# A nanobody against a Clostridioides difficile ORF6N domain-containing protein

The binder covered an exposed strand edge and a neighbouring helix, bearing both charged and hydrophobic side chains, on an ORF6N domain-containing protein from Clostridioides difficile. All structures and binding effects here were computed rather than measured, and they may be mistaken.

Target sequence: MNNLQVIERNNERVLTTQQLADVYETEIRNISNNFNNNKERFIEGKHYFCLQGDDLRAFKRDSYDIGIAPNVNKLYLWTERGANRHCKILDTDKAWEQFDNLEETYFKVKQQKPSCIEDVLRESYELLNNRFGVDLHRRLINKRRKMAEEGVSESKREKVNNLDVIQDDKKLIEGYVAIVKDMALKYGISSDLSKNCNN

Starting nanobody: EVQLVESGGGLVQPGGSLTLSCAASGFTVSTSSMAWYRQAPGKKRELVAGVIASGIIIYMDSVKGRFTISRDNAKNSVYLQMNSLRAEDTAVYYCAATVYYGPGRDERYWGQGTLVTVSS

Computed backbone of the complex, before any changes:
């Protein structure tokens, strides 16, 4: 794939199905079948965009060598969220590599608890809730309730946090790593961020 | 009448920056697909960057992270910010537009070109 074009929307990278297959070291057919068999799990505008009509004609005119068949009347472009959803379902070696990276990142964040990091953590939880349609607060309450039923002390139950809840769900772990990576880029000067978190 | 006028080309040292401008008249940039192409001596014209009407942006891999295409709808213009220029970026740069006149009806227009030379 020597001359891959970089495709962006709203300053974010998007991938064609061929590009996504290359990234996850799988075949185009596997991506397409995964989408067709799980369409209800993918939301247009969030996980993918579908180009057709004049937009597709314009894209084809200014695109060379991305493997678009001449008679294709629809082209899917996958967002990071869509790529991660494919990743979760495809269970490739590359998907497991992203999973391993979460374990390192998650453990590091849990060990650092200055007040400045609390604001960044709060934003990360809001993004996770919104992107995955989950309610971490509700899950935390349920986890604490179950711990009480099992006889766990109030002191231990009160120390349970959102990171502990995320650890219980493999899908949330992967999504949280992606969010943390994005936020690290956004806030790239950590010492300055620490100074500004006191409000 | 449709016109595309490029400007901003010139001589620059490796590692330098240039901003190319393309002023459009006779059509509206915001509802069109715009692109920058380049042609080095003895080579075929190649896409550098494009933006389709719906906002999807395409970059050639070799310019990834170095060049940025943008539109200014108020000035009816498109720009190419070129950073970290290399000798291989030496070429005539052309502004191109695809203008839509109805469903499935479009026309491609080209500017005259502006020369960019990257040399020590």
């Amino acid at each position: 794939m020597n001359n891959l074009q970089v495709i962006e929307r709203n300053n974010e990278r998007v991938l064609t199905t061929q590009q996504l297959a290359d990234v996850y070291e799988t075949e185009i057919r596997n991506i397409s079948n995964n989408f067709n068999n799980n369409k209800e799990r993918f939301i247009e505008g969030k996980h993918y965009f579908c180009l057709q009509g004049d937009d597709l004609r314009a894209f084809k005119r200014d695109s060379y060598d991305i493997g678009i068949a001449p008679n294709v009347n629809k082209l899917y472009l996958w967002t990071e969220r869509g790529a991660n959803r494919h990743c979760k379902i495809l269970d490739t070696d590359k998907a497991w590599e992203q999973f391993d990276n979460l374990e390192e990142t998650y453990f590091k964040v849990k060990q650092q608890k200055p007040s400045c990091i609390e604001d960044v953590l709060r934003e990360s939880y809001e993004l996770l809730n919104n992107r995955f349609g989950v309610d971490l607060h509700r899950r935390l309450i349920n986890k604490r309730r179950k711990m009480a039923e099992e006889g766990v002390s109030e002191s231990k139950r009160e120390k349970v946090n959102n990171l502990d809840v995320i650890q219980d769900d493999k899908k949330l772990i992967e999504g949280y790593v992606a969010i943390v990576k994005d936020m690290a880029l956004k806030y790239g000067i950590s010492s300055d961020l620490s100074k500004n978190c006191n409000n | 009448e449709v016109q595309l006028v490029e400007s901003g080309g010139g001589l620059v040292q490796p590692g330098g920056s240039l901003t190319l401008s393309c002023a459009a008249s006779g059509f509206t940039v915001s509802t069109s697909s715009m692109a920058w192409y380049r042609q080095a001596p003895g080579k075929k014209r190649e896409l550098v960057a494009g933006v389709i009407a719906s906002g999807i942006i395409i970059y050639m891999d070799s310019v990834k992270g170095r060049f940025t295409i943008s539109r200014d709808n108020a000035k009816n213009s498109v720009y190419l910010q070129m950073n970290s220029l290399r000798a291989e970026d030496t070429a005539v740069y052309y502004c191109a537009a695809t203008v839509y006149y109805g469903p499935g009806r479009d026309e491609r227009y080209w500017g005259q070109g502006t020369l960019v030379t990257v040399s020590s």

Numbering ran sequentially along each chain, without an antibody scheme. The binder's CDR2 and adjacent framework paired backbone to backbone with target L4, V6 and E8, while binder I56 and I58 lay against target F59. In CDR3, D106 formed salt bridges with target R57 and R61, as R108 did with target D62. Each mutant was compared with the baseline, the best design up to that point.

## The charged helix and the strand edge

The first mutant, D to E at position 106 with R to D at position 108, was expected to hurt binding badly. It could not be placed reliably, leaving its contacts unknown. Lengthening residue 106 may have strained its salt bridges, and an acid at 108 could have repelled target D62.

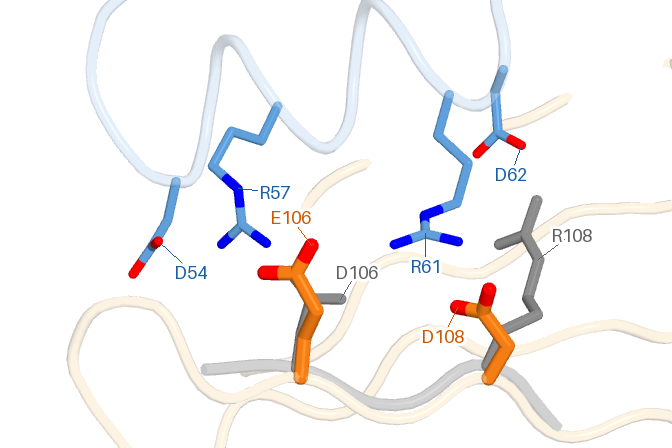
D to E at position 106 and R to D at position 108, overlaid on the earlier pose, with old side chains gray, new ones orange and target D54, R57, R61 and D62 blue. These views use one predicted model apiece and draw its polar contacts as dashes; the text follows the consensus of the predictions, so the two can differ.

Combining S to N at position 54, I to P at position 56, I to L at position 58 and Y to S at position 59 was also expected to hurt greatly. No dependable complex emerged. The original residues had touched both strand and helix, and proline may have distorted CDR2, although no single mutation could be blamed.

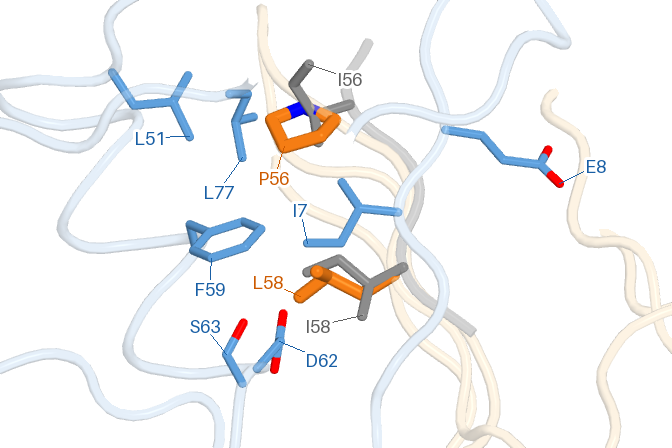
I to L at position 58 and I to P at position 56, overlaid on the earlier pose near target F59, D62 and L77.

I to T at position 57 was expected to hurt. The backbone hydrogen bond to target E8 survived, and binder K64 gained contact with that glutamate, so the contacts did not explain the decline.

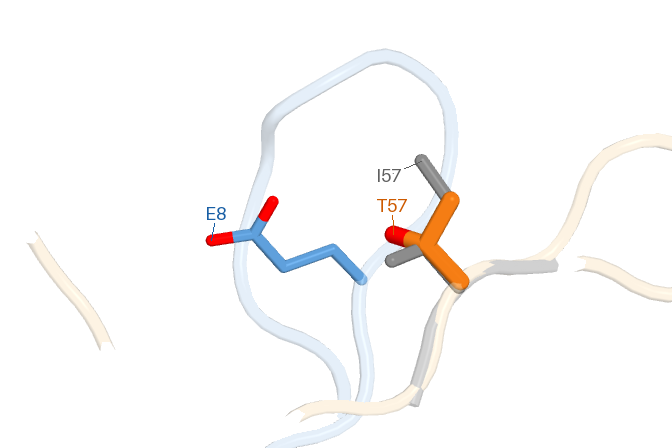
I to T at position 57, beside target E8.

## The loops around the helix

Together, S to T at position 33 and I to L at position 52 were expected to hurt. Binder T33 pressed more closely on target A58, while residue 52 moved from target D55 and A58 to F59. Hydrogen bonds from binder S54 to target D55 and binder G104 to target D54 disappeared, suggesting that the new packing displaced neighbouring loops.

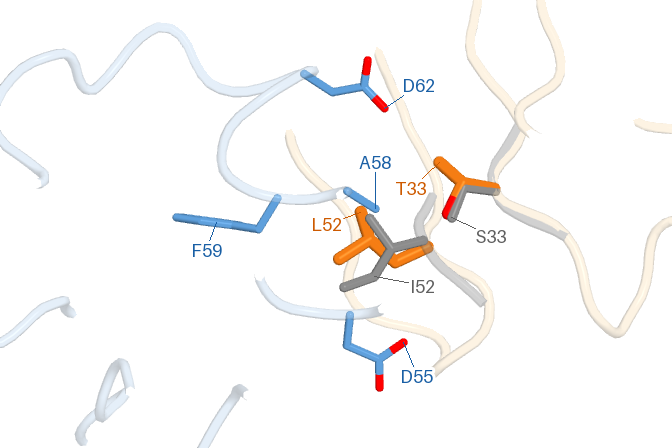
I to L at position 52 and S to T at position 33 near target D55, A58 and F59, with the old binder overlaid on the new pose.

P to R at position 103 was expected to make little difference and was not kept. Proline had only grazed target D54, and arginine found no lasting partner. Binder I52 gained contact with target L51, perhaps offsetting the loss of binder G104's hydrogen bond to target D54.

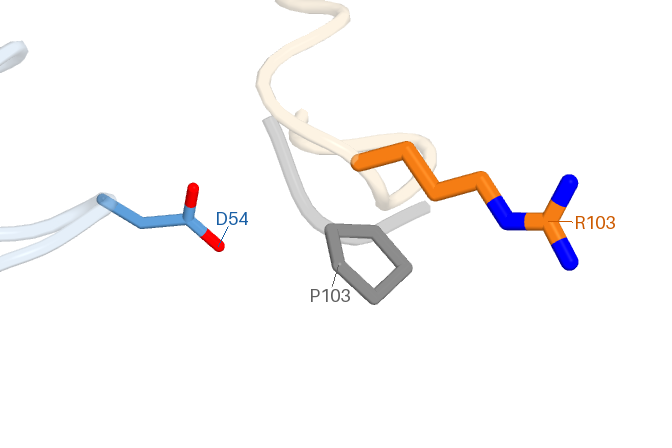
P to R at position 103, near target D54.

The pair R to Q at position 105 and R to Y at position 108 was expected to hurt severely. Its placement was too uncertain to interpret. Since binder R105 had only brushed target R57, losing the salt bridge from R108 to target D62 seemed the likelier cause.

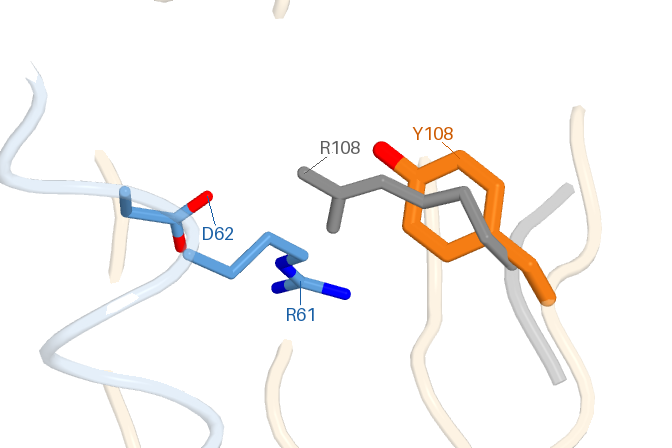
R to Y at position 108, near target R61 and D62.

## The paired strands

I to V at position 57 with Y to F at position 59 was expected to help, and this mutant became the baseline. Backbone bonds to target E8 and V6 persisted. Binder F59, lacking tyrosine's hydroxyl, now rested against target V6 as well as E8. Better hydrophobic packing was a plausible reason, but neither mutation was tested alone.

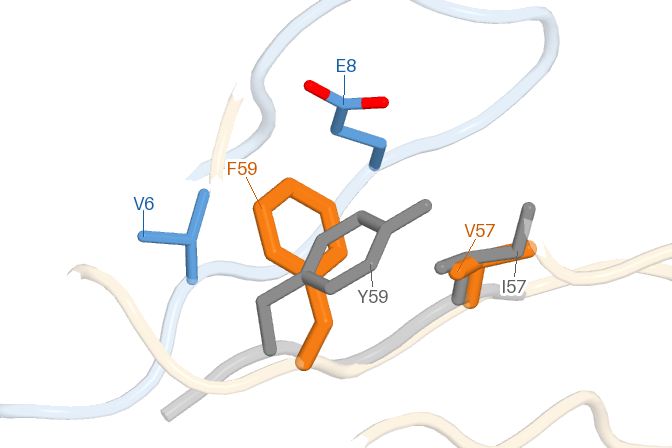
Y to F at position 59 and I to V at position 57, beside target V6 and E8.

A mutant carrying A to H at position 53 and I to K at position 58 was expected to hurt. Histidine gained a hydrogen bond to target D55. Lysine still lay against target Q5 and F59, and bonded to target S63 and the backbone of F59 and D62. The cost of placing a charge in partly hydrophobic surroundings may have outweighed these added bonds.

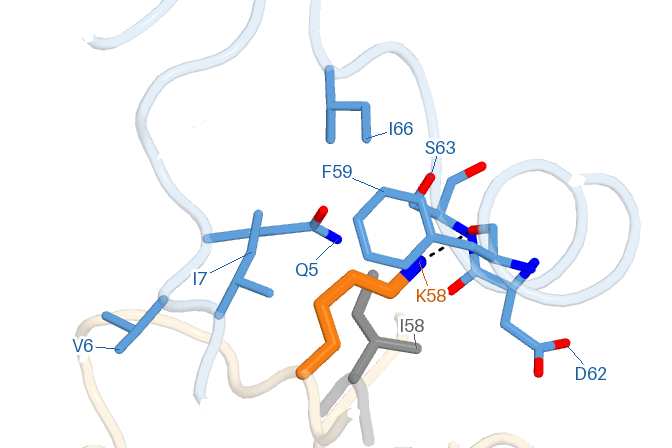
I to K at position 58, among target Q5, F59, D62 and S63.

On its own, V to Y at position 57 was expected to help, and it was carried forward. The backbone bond to target E8 was unchanged. Binder K64, however, formed a salt bridge with E8 and no longer sat near the like charge of target R13, so the benefit may have been indirect.

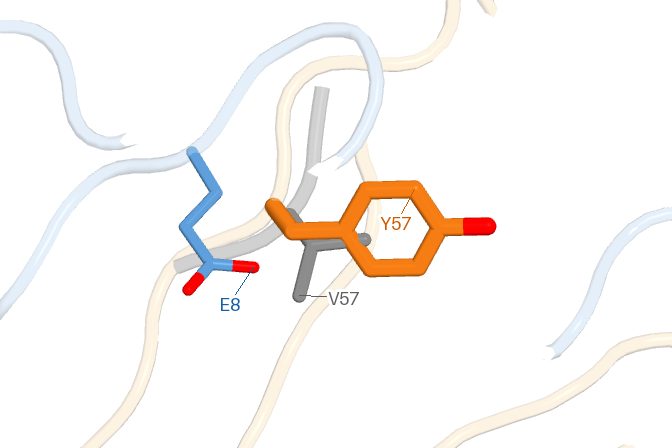
V to Y at position 57 beside target E8, with the old binder overlaid on the new pose.

S to N at position 54 plus Y to V at position 57 was expected to hurt. Asparagine kept a hydrogen bond to target D55 but lost serine's backbone bond to target R9, and binder K64 stopped packing against target E8. Undoing the favourable tyrosine could have accounted for some of the decline.

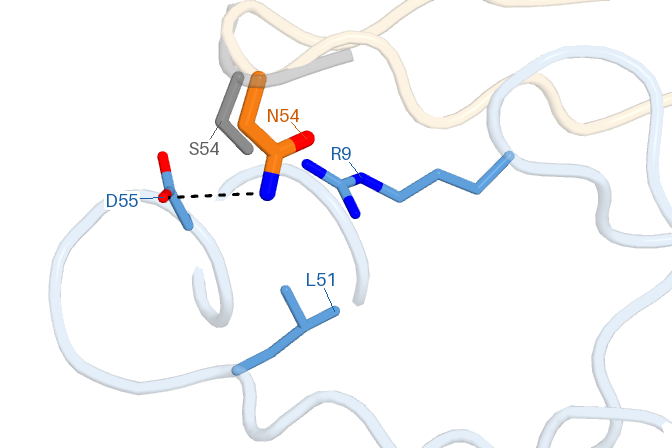
S to N at position 54, near target R9, L51 and D55.

Changing A to S at position 53 and F to W at position 59 was expected to hurt. Serine scarcely reached target D55, while tryptophan kept the backbone bond to target V6 and added contact with E8. These contacts offered no clear explanation.

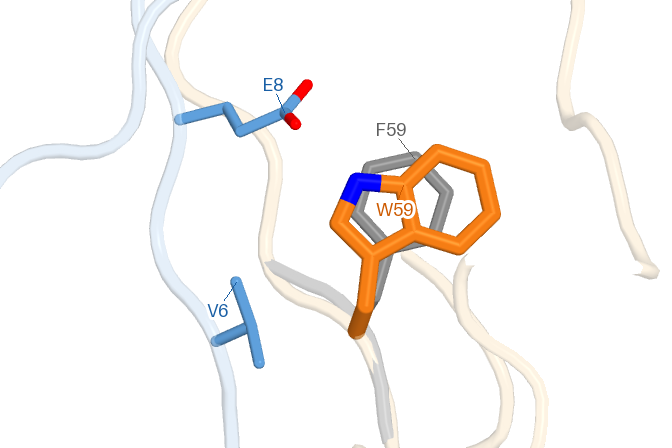
F to W at position 59, beside target V6 and E8.

## The helix face and the CDR2 turn

The single mutation S to D at position 33 was expected to hurt greatly. Serine had skimmed target A58, and aspartate only skimmed A58 and R61, forming no salt bridge. Binder I56 lost target L77, and binder D61 lost its backbone bond to target L4. An unpaired charge may have shifted the whole binder.

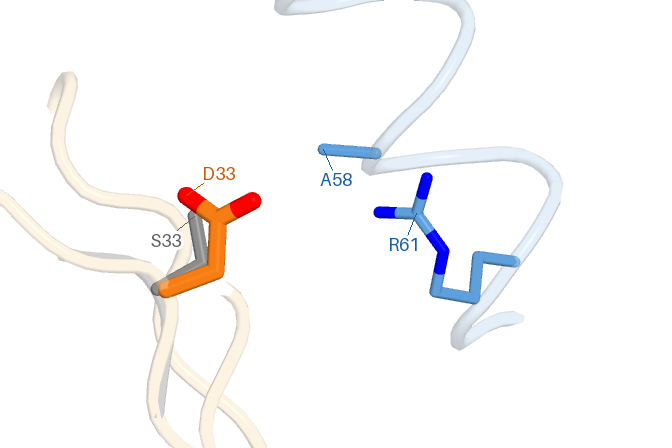
S to D at position 33 near target A58 and R61, with the old binder overlaid on the new pose.

Made together, S to H at position 54, G to D at position 55, F to I at position 59 and T to Y at position 98 were expected to hurt badly. No trustworthy arrangement was found. Binder G55 had sat near target E8 and R9, and binder T98 near target R61, so added charge or bulk might have fitted poorly.

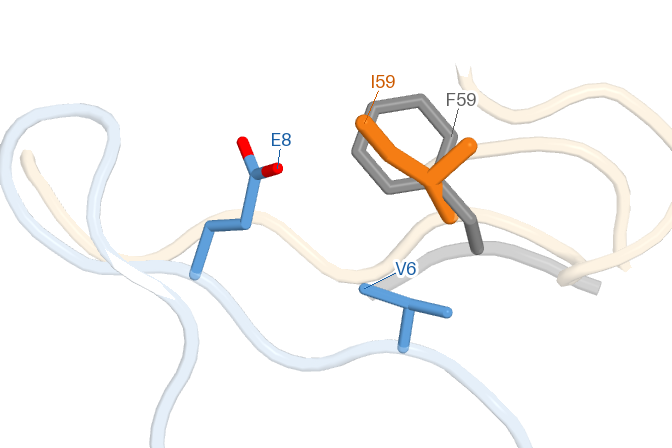
F to I at position 59, near target V6 and E8.

D to W at position 106 was expected to hurt severely. Tryptophan leaned on target R61 but could not replace aspartate's salt bridges to R57 and R61. CDR2 also lost contacts with target R9, D55 and L77. This isolated mutation suggested that the acid helped anchor the interface.

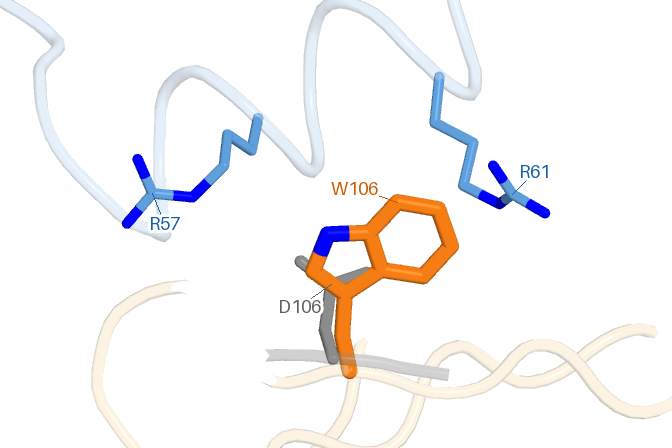
D to W at position 106, beside target R57 and R61.

The combination of I to T at position 52, A to S at position 53, S to N at position 54 and Y to V at position 57 was expected to help, and it became the baseline. Binder T52 traded contact with target A58 for L51, while S53 and N54 both hydrogen-bonded to target D55. Binder I56 reached target F49 and binder I58 reached target S63, although K64's salt bridge to target E8 was lost.

The mutations at 54 and 57 had fared poorly as a pair on the same baseline, so those at 52 and 53 jointly made the difference. A smaller, more polar residue at 52 may have let the turn settle around target D55.

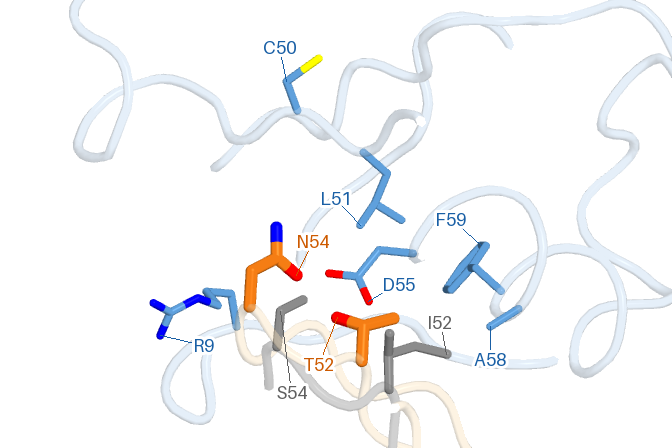
I to T at position 52 and S to N at position 54, near target R9, L51, D55 and F59.

## The CDR2 strand and the CDR3 rim

V to W at position 57 alongside R to K at position 105 was expected to hurt. The new residues kept the old contacts, with target E8 and marginally with target R57, respectively. Binder S33 gained a hydrogen bond to target D55 and binder D61 lost packing against target L4, leaving the cause unclear.

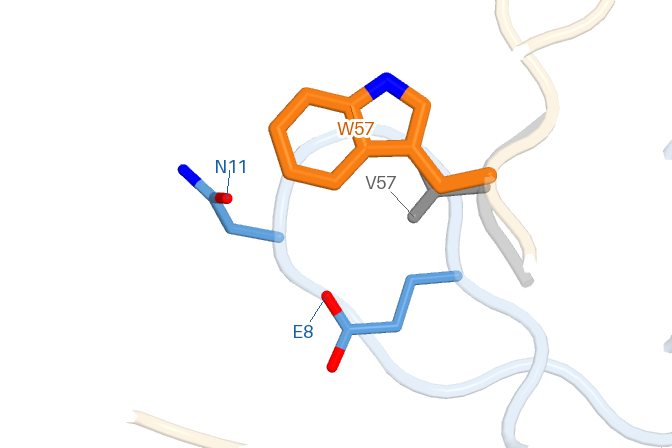
V to W at position 57, near target E8 and N11.

Introducing S to I at position 53, I to L at position 58, Y to E at position 100 and G to Q at position 102 was expected to hurt greatly. The complex could not be modelled with confidence. Binder S53 and Y100 had both hydrogen-bonded to target D55, and glutamate at 100 may have been repelled by target D54 and D55.

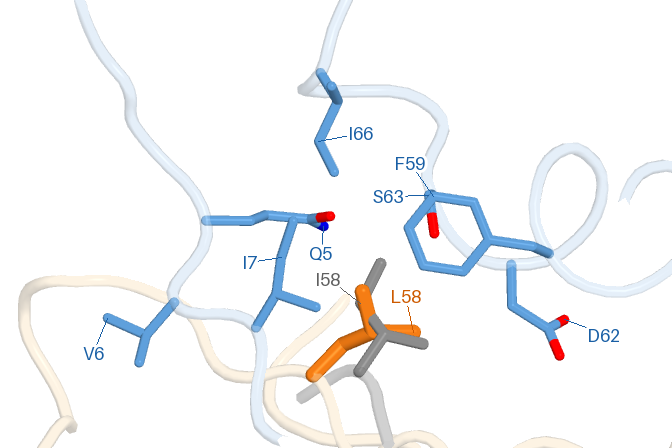
I to L at position 58, among target Q5, F59, D62 and S63.

## The whole interface

The best design carried I to T at position 52, A to S at position 53, S to N at position 54, I to V at position 57 and Y to F at position 59. Together these were expected to help binding greatly relative to the start, and the interface was modelled with confidence.

Final nanobody: EVQLVESGGGLVQPGGSLTLSCAASGFTVSTSSMAWYRQAPGKKRELVAGVTSNGIVIFMDSVKGRFTISRDNAKNSVYLQMNSLRAEDTAVYYCAATVYYGPGRDERYWGQGTLVTVSS

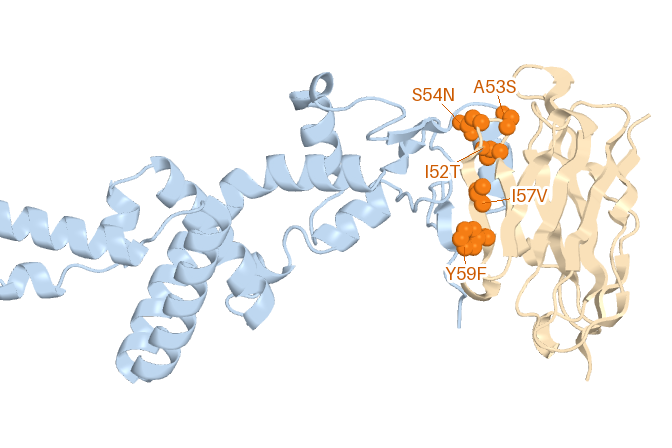
The final complex, with the target pale blue, the binder pale orange and side chains that differ from the start as orange spheres.

The predictions favoured backbone pairing from binder positions 57, 59 and 61 to target E8, V6 and L4, with valine or tyrosine at 57, depending on its neighbours, and phenylalanine at 59. Every improved design kept hydrophobic I56 and I58 against target F59. Small polar residues at 52 to 54 suited target D55 as a group, supported by binder Y100, while binder D106 and R108 complemented the helix's charges.

The predictions disfavoured aspartate at 33, threonine at 57 and tryptophan at 106. Combined mutants argued less directly against replacing I58 or R108, placing tryptophan at 57 or 59, and bringing an acid near target D54 and D55.